The starting design was a 72-residue helical minibinder set against a YqcC-like domain-containing protein from Gammaproteobacteria. Its second and third helices, and the loop between them, faced the target. All structures and outcomes here came from prediction rather than measurement and may not reflect real binding.

Target sequence: MTKRTQLAGLLDDLQTELDQQGLWESMPPAPSAFDSQTPFFADTMAFTQWLQWVFIARFRAILDAQHPLPGQCDVAPMAEEALKEMDQETTQIIALLKQFDDHF

Starting binder sequence: PNLKLLKKLEEKSQEKLDETPDEERYKKLKMYFDFFIMLVKNGKIELKNEEDVERFVKFAIFSVEVEEIYNQ

Here is the predicted structure of the unmutated complex.
């Protein structure tokens, strides 16, 4: 269980960092936000909302259900572009996503 | 935008689509590739080198794969 345990730990670390930066939300977006047909729900969610409510939530569900993992993951480049002009410190968020990508 | 790299993204995206016989996966990949191409054309993301092209293609494949696994 080393790979899956490491990924679960990285998702926990990512949640902790988002929370420390004031980016972790206690209330989900409106249900209609999840009806988006746009990649990354870019028309209804900020990138950090997508990280919390889609990326982290779905990966946790995949791990909890013991489903097969995806064969590839390379989310860090998009995170670098989406977060580059935010007021918050995003260096650790990006570093954690790079570590996550490295397992694939 | 860097037109050479944009053309490379378009070519790599089409190459992957041509390798995709499953109709549902094809449609989803095309949505992601068209979205990334649009973002580059509109200056919302920058392609710095050929590695960036490869990484965005991989991210699209990943995104579709996660969706497929999640919806099982």
């Amino acid at each position: 269980m080393t790979k899956r345990t490491q990924l679960a730990g990285l998702l926990d670390d990512l949640q902790t960092e988002l929370d420390q930066q004031g980016l972790w939300e206690s209330m989900p977006p409106a249900p209609s936000a999840f009806d988006s047909q746009t990649p990354f729900f870019a028309d209804t969610m900020a990138f950090t909302q997508w990280l919390q409510w889609v990326f982290i939530a779905r990966f946790r569900a995949i791990l909890d259900a013991q489903h097969p993992l995806p064969g590839q993951c390379d989310v860090a480049p998009m995170a670098e572009e989406a977060l580059k002009e935010m007021d918050q410190e995003t260096t650790q968020i990006i570093a954690l996503l790079k570590q996550f990508d490295d397992h694939f | 935008p860097n037109l050479k790299l944009l053309k490379k993204l378009e070519e790599k995206s089409q190459e992957k689509l041509d390798e995709t016989p499953d109709e549902e996966r094809y449609k989803k990949l095309k949505m992601y590739f068209d979205f990334f191409i649009m973002l580059v054309k509109n200056g919302k993301i920058e392609l710095k080198n050929e590695e960036d092209v490869e990484r965005f293609v991989k991210f699209a494949i990943f995104s579709v794969e996660v969706e497929e696994i999640y919806n099982q």

On the binder's second helix, M31, Y32, F35 and F36 covered a target loop running from Q37 to A42. Binder I45 and K48, in the connecting loop, met target E81. The third helix ran from binder R55, paired with target D74, past the binder phenylalanines F56, F59 and F62, to binder Y70, which rested on target R58 and A61.

The first design made the change M31->K on the second helix, where the methionine had leaned on target Q37. The score was essentially unchanged, and the starting design remained the best so far. The lysine made a hydrogen bond to Q37, apparently an even trade for the packing.

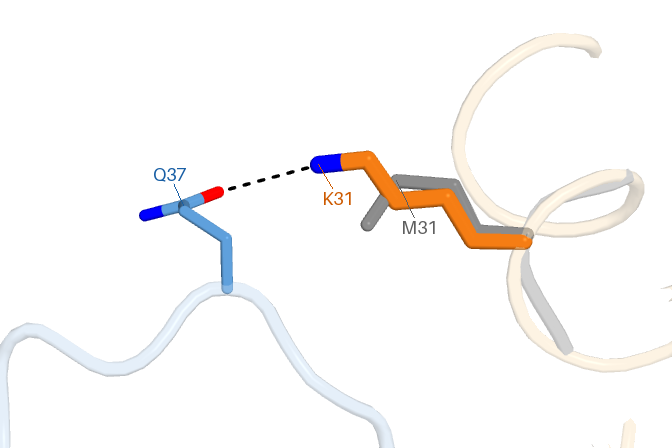
M31->K beside target Q37, with the old side chain in gray, the new one in orange and target residues in blue. Throughout, dashed lines are the polar contacts of just the one model drawn; only those that persist from model to model count as bonds in the text.

Next came V66->P, replacing a third-helix valine that lay against target P70. This was computed to be unfavorable, and no reliable bound arrangement emerged. Proline lacks the amide hydrogen needed for helical hydrogen bonding, so it probably distorted the helix.

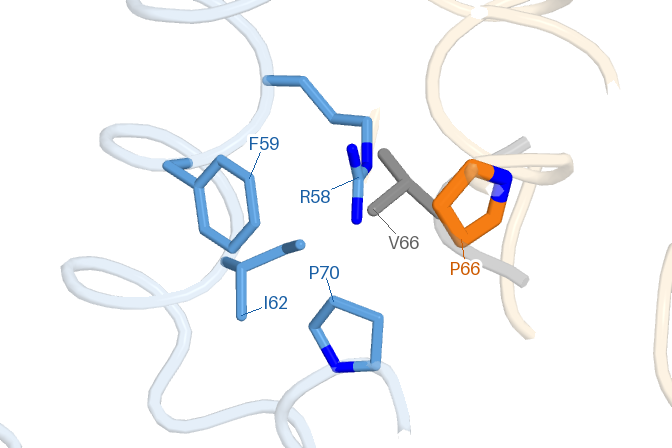
V66->P with target R58, F59, I62 and P70.

One design combined E19->K, E23->P and K58->R. The glutamates, on the first and second helices, had no persistent target contact, while the third-helix lysine only grazed target Q72 and D74. The combination was expected to enhance affinity and became the best design so far. Binder R58 lay against both residues and formed a salt bridge with D74, while K19 and P23 stayed off the target. Arginine's broad guanidinium group suits a carboxylate and may explain the gain, though the three changes were not separated.

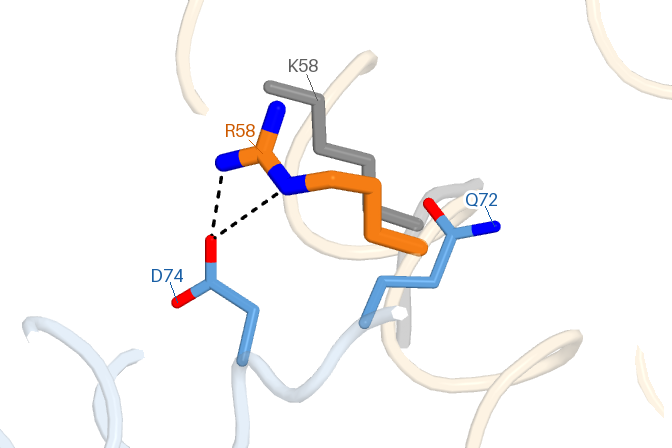
K58->R with target Q72 and D74.

F36->L, F59->M and E65->Q were then made together. Binder F36 had touched target F40; binder F59 had sat among target F40, W50, D74, V75 and M78; and binder E65 had lain on target P70, hydrogen bonding to the G71 backbone. The design scored about level with the best so far and was not kept.

Binder L36 only brushed target F40 and M78, M59 kept every partner but W50, and Q65 added a hydrogen bond to the target Q72 backbone. Binder I45 and R58 lost their packing on target M78 and D74, respectively, and binder R55 lost a salt bridge to target D101. Gains and losses may have cancelled.

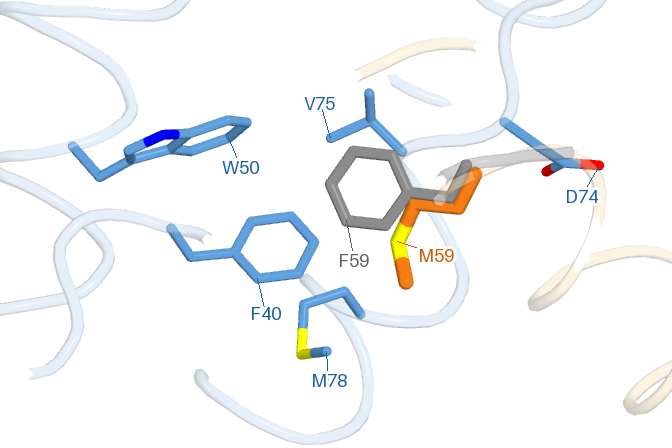
F59->M with target F40, W50, D74, V75 and M78.

The change F56->Y added a hydroxyl to a third-helix ring resting on target P77 and M78. The result was superior by the score and was carried forward. The tyrosine kept both contacts and hydrogen bonded to the P77 backbone, a likely source of the gain because it added a polar anchor without giving up the ring. Binder F36 also reached target M78, while binder E46 lost a backbone hydrogen bond with target E81.

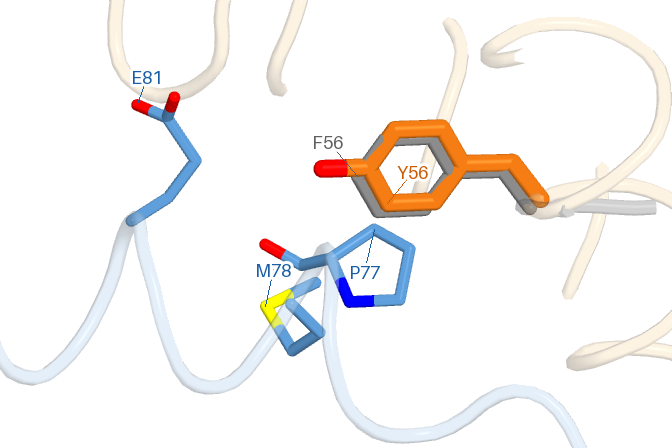
F56->Y with target P77, M78 and E81.

Another design joined F35->L, Y56->G and F59->Y. Binder F35 had covered target P39, F40 and A42, Y56 had held target P77 and M78, and F59 had filled its site by target W50. Together the changes were expected to reduce affinity greatly, and the binder had no dependable placement. Three aromatic contacts were altered at once, and glycine also tends to weaken a helix, so this design alone could not assign blame.

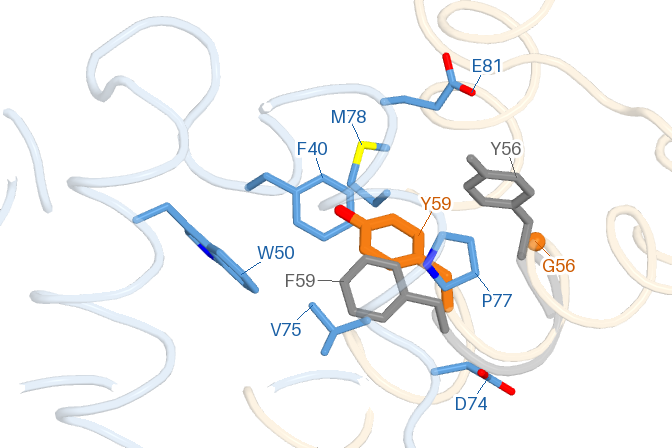
F59->Y and Y56->G, laid onto the earlier design's pose, with target F40, W50, D74, V75, P77, M78 and E81.

Y32->F removed the hydroxyl from a second-helix ring lying on target P39 and F40. It proved inferior by the score. The phenylalanine touched the same two residues, although binder F36 lost target M78. The hydroxyl may have suited a partly exposed position, but the contacts gave no clear reason.

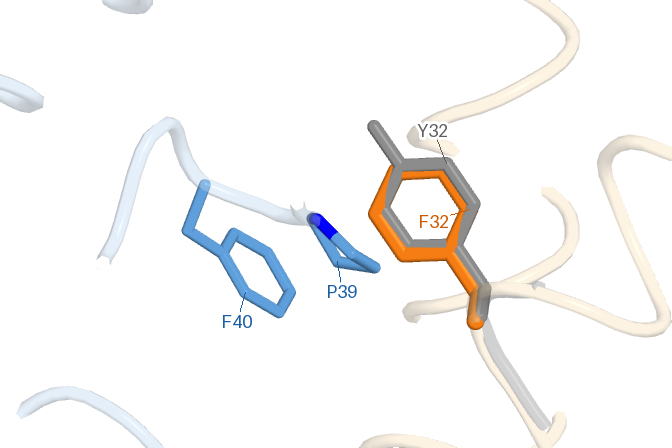
Y32->F with target P39 and F40.

M31->K was tried again, now on the best design so far, where the methionine still touched target Q37. This time it was computed to be favorable and was retained. The lysine hydrogen bonded to the backbone of Q37, which offers a carbonyl as a natural partner for its amino group. The differing outcomes suggested that its value depended on the rest of the binder.

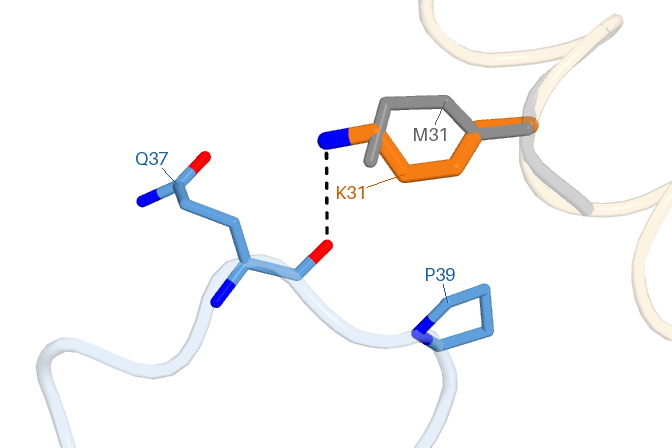
M31->K with target Q37 and P39.

F62->I altered a third-helix ring nestled among target F55, F59, P70, Q72 and C73. The design was far inferior by the score, with no trustworthy model of the complex. Isoleucine is shorter and branches next to the backbone, so it probably could not reach into this largely hydrophobic site.

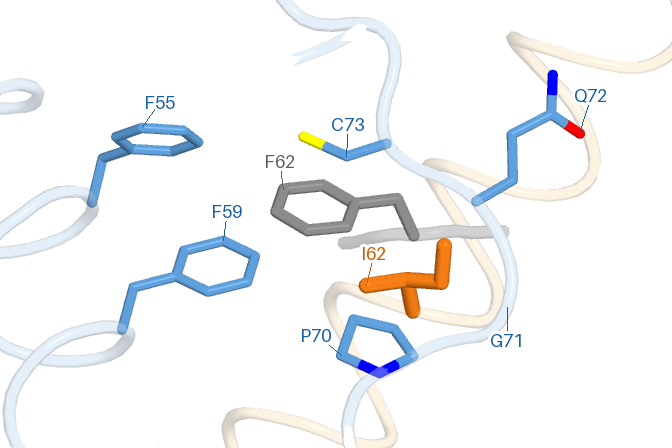
F62->I with target F55, F59, P70, G71, Q72 and C73.

F35->L was then made alone, at the ring spanning target P39, F40 and A42. A large loss of affinity was predicted, and the binder found no convincing position. Leucine preserved hydrophobicity but lacked the broad, flat face that this loop seemed to need. This change could by itself have accounted for the earlier result with Y56->G and F59->Y.

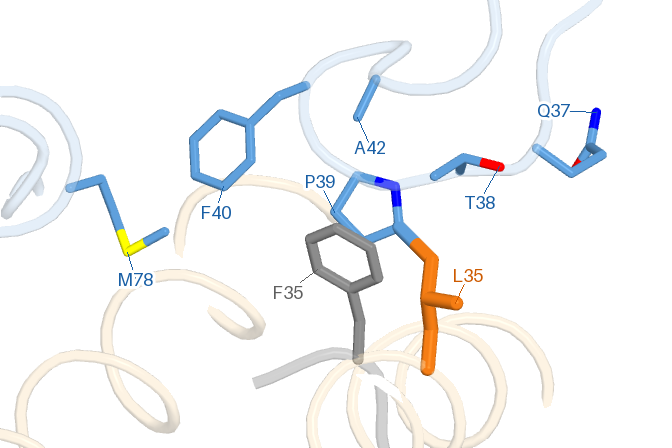
F35->L with target Q37, T38, P39, F40, A42 and M78.

The next design carried E46->D, E65->L and Y70->A. Binder E46, in the loop, had only skimmed target E81; E65 had engaged target P70 and the G71 backbone; and Y70 had covered target R58 and A61. The set was computed to be strongly unfavorable and gave no credible complex. Leucine cannot make a side-chain hydrogen bond and alanine removes a whole ring, so the end of the third helix may have lost its hold, but no single change was isolated.

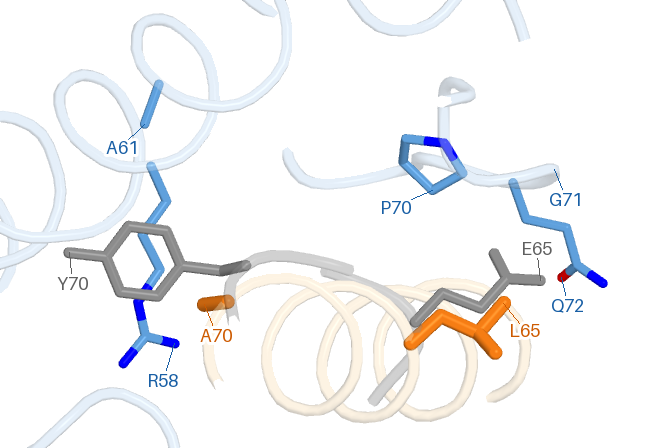
E65->L and Y70->A with target R58, A61, P70, G71 and Q72.

Y32->F was repeated with K31 now in place, the tyrosine still lying on target P39 and F40. It was again expected to reduce affinity. Both contacts persisted, and binder F35 even gained target T38. The preference for tyrosine was consistent, though unexplained by the contacts.

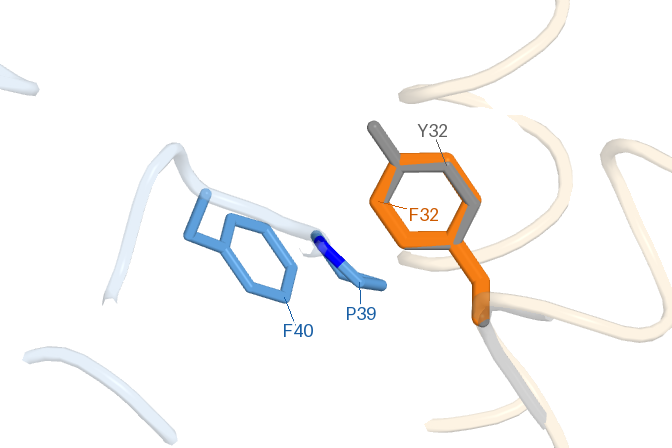
Y32->F with target P39 and F40.

F62->M put a flexible chain in place of the ring held by target F55, F59, P70, Q72 and C73. Predicted affinity hardly moved, and the phenylalanine was kept. Methionine touched all of these except F55, while binder V66 gained target F59 and binder F35 gained target T38. Its long, unbranched chain probably reached where isoleucine could not.

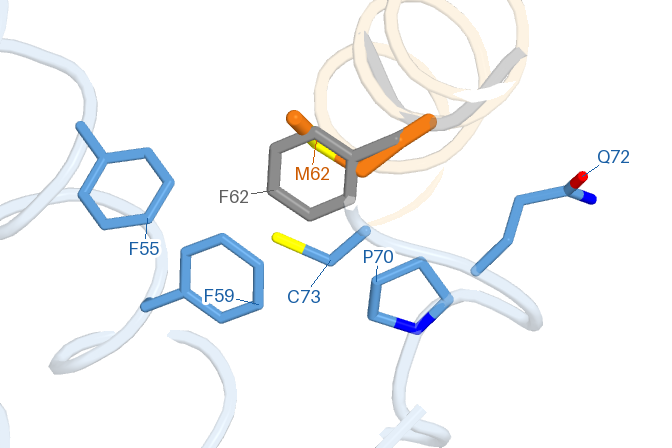
F62->M with target F55, F59, P70, Q72 and C73.

F59->Y, on its own, added a hydroxyl to the binder ring enclosed by target F40, W50, D74, V75 and M78. The score placed it far below the best design so far, and no bound arrangement was predicted with confidence. The pocket likely had neither room nor a hydrogen-bond partner for the hydroxyl, unlike the site around binder position 56.

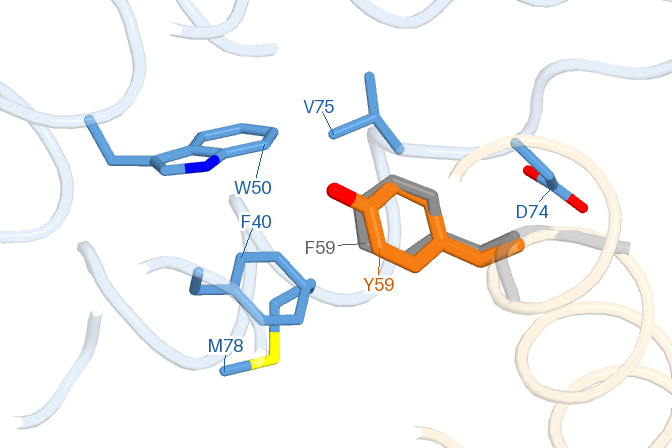
F59->Y with target F40, W50, D74, V75 and M78.

Y70->W enlarged the ring at the end of the third helix, against target R58 and A61. This was expected to reduce affinity sharply. Tryptophan kept both contacts, but binder I69 came off target P70. The bulkier ring may have displaced the helix end, although the contacts hardly explained so large a drop.

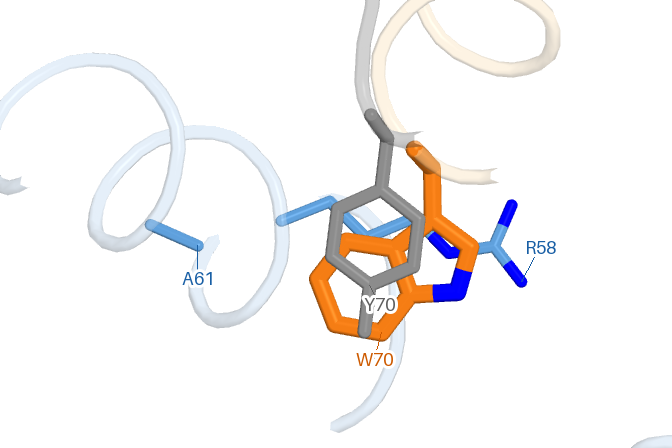
Y70->W with target R58 and A61.

F59->Q placed a polar amide where the binder ring had met target F40, W50, D74, V75 and M78. The design was inferior by the score. Glutamine missed W50 and M78, and binder Y56 lost both its hydrogen bond to target P77 and its contact with M78, though binder F35 gained target T38. Glutamine's flexibility may have let it fit where tyrosine did not, while it served the hydrophobic pocket less well than methionine had.

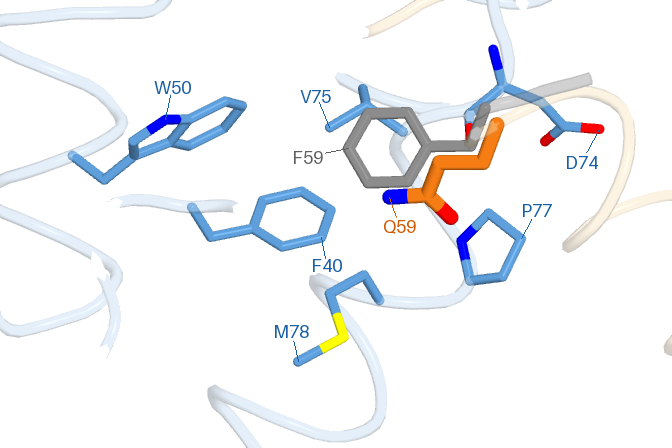
F59->Q with target F40, W50, D74, V75, P77 and M78.

R58->D reversed the charge of the binder arginine that lay on target Q72 and formed a salt bridge with D74. It was computed to be highly unfavorable. The aspartate still touched both residues, and binder F35 gained target T38, but two negative charges now sat close together. Repulsion in place of attraction was the likely cause.

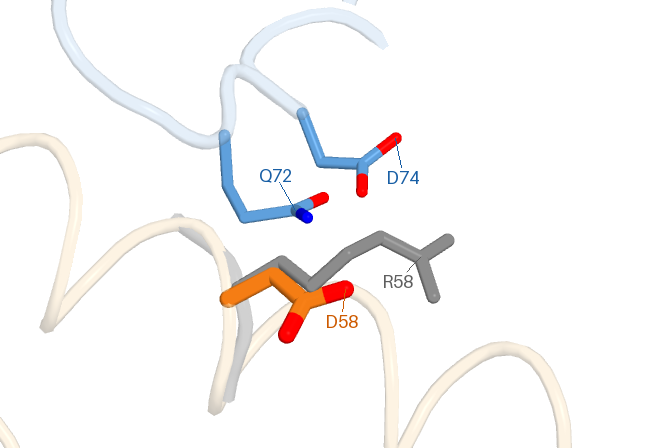
R58->D with target Q72 and D74.

S13->T added a methyl group on the first helix, at a residue with no lasting target contact. The design came out superior by the score and became the best so far. Threonine also stayed clear of the target, so any benefit was presumably indirect, perhaps through the binder's own packing.

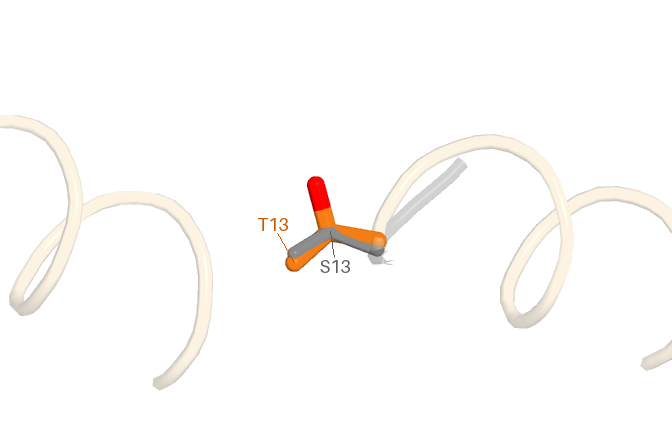
S13->T, with no target residue close enough to be drawn.

F36->I replaced the second-helix ring that touched target F40 and M78. The change was expected to enhance affinity and was kept. Isoleucine held F40 but gave up M78, and binder F62 gained target V75. A smaller side chain may have let the third helix settle closer, although leucine here, accompanied by two other changes, had brought no net gain.

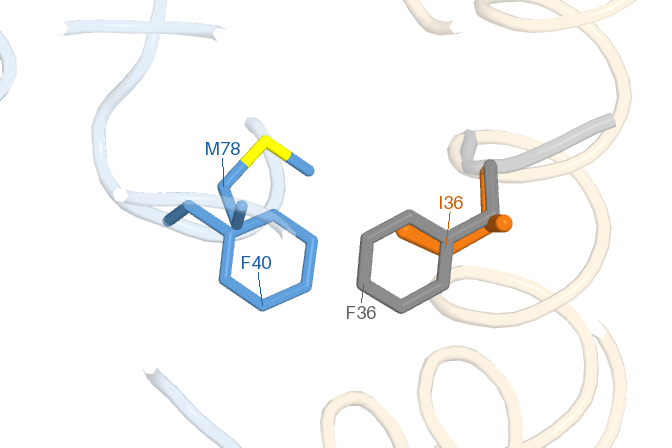
F36->I with target F40 and M78.

That design was the best overall, far superior to the start by the score and with a confidently predicted interface. It carried S13->T, E19->K, E23->P, M31->K, F36->I, F56->Y and K58->R.

Final binder sequence: PNLKLLKKLEEKTQEKLDKTPDPERYKKLKKYFDFIIMLVKNGKIELKNEEDVERYVRFAIFSVEVEEIYNQ

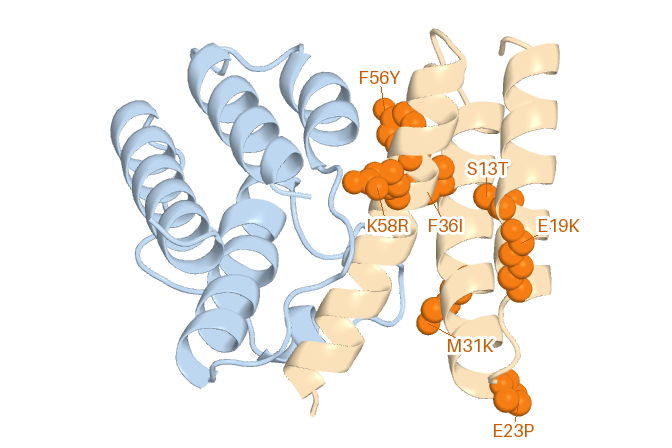
The whole final complex, with the target in pale blue, the binder in pale orange and the side chains that differ from the start as orange spheres.

The predictions favored an interface built around three binder phenylalanines: F35 across the target loop at P39 and F40, F59 in the pocket by target W50, V75 and M78, and F62 against target F55, F59 and P70. Methionine was tolerated at binder position 62 and, alongside other changes, at 59. Around this core they favored binder tyrosines at 32, 56 and 70, the smaller hydrophobic isoleucine at 36, hydrogen bonds to the target backbone from binder K31 and Y56, and positive charge facing target D74, supplied by binder R55 and R58.

On the binder, the predictions argued against leucine at 35, isoleucine at 62, polar groups at 59, negative charge at 58, loss of the hydroxyl at 32, tryptophan at 70 and proline within the third helix.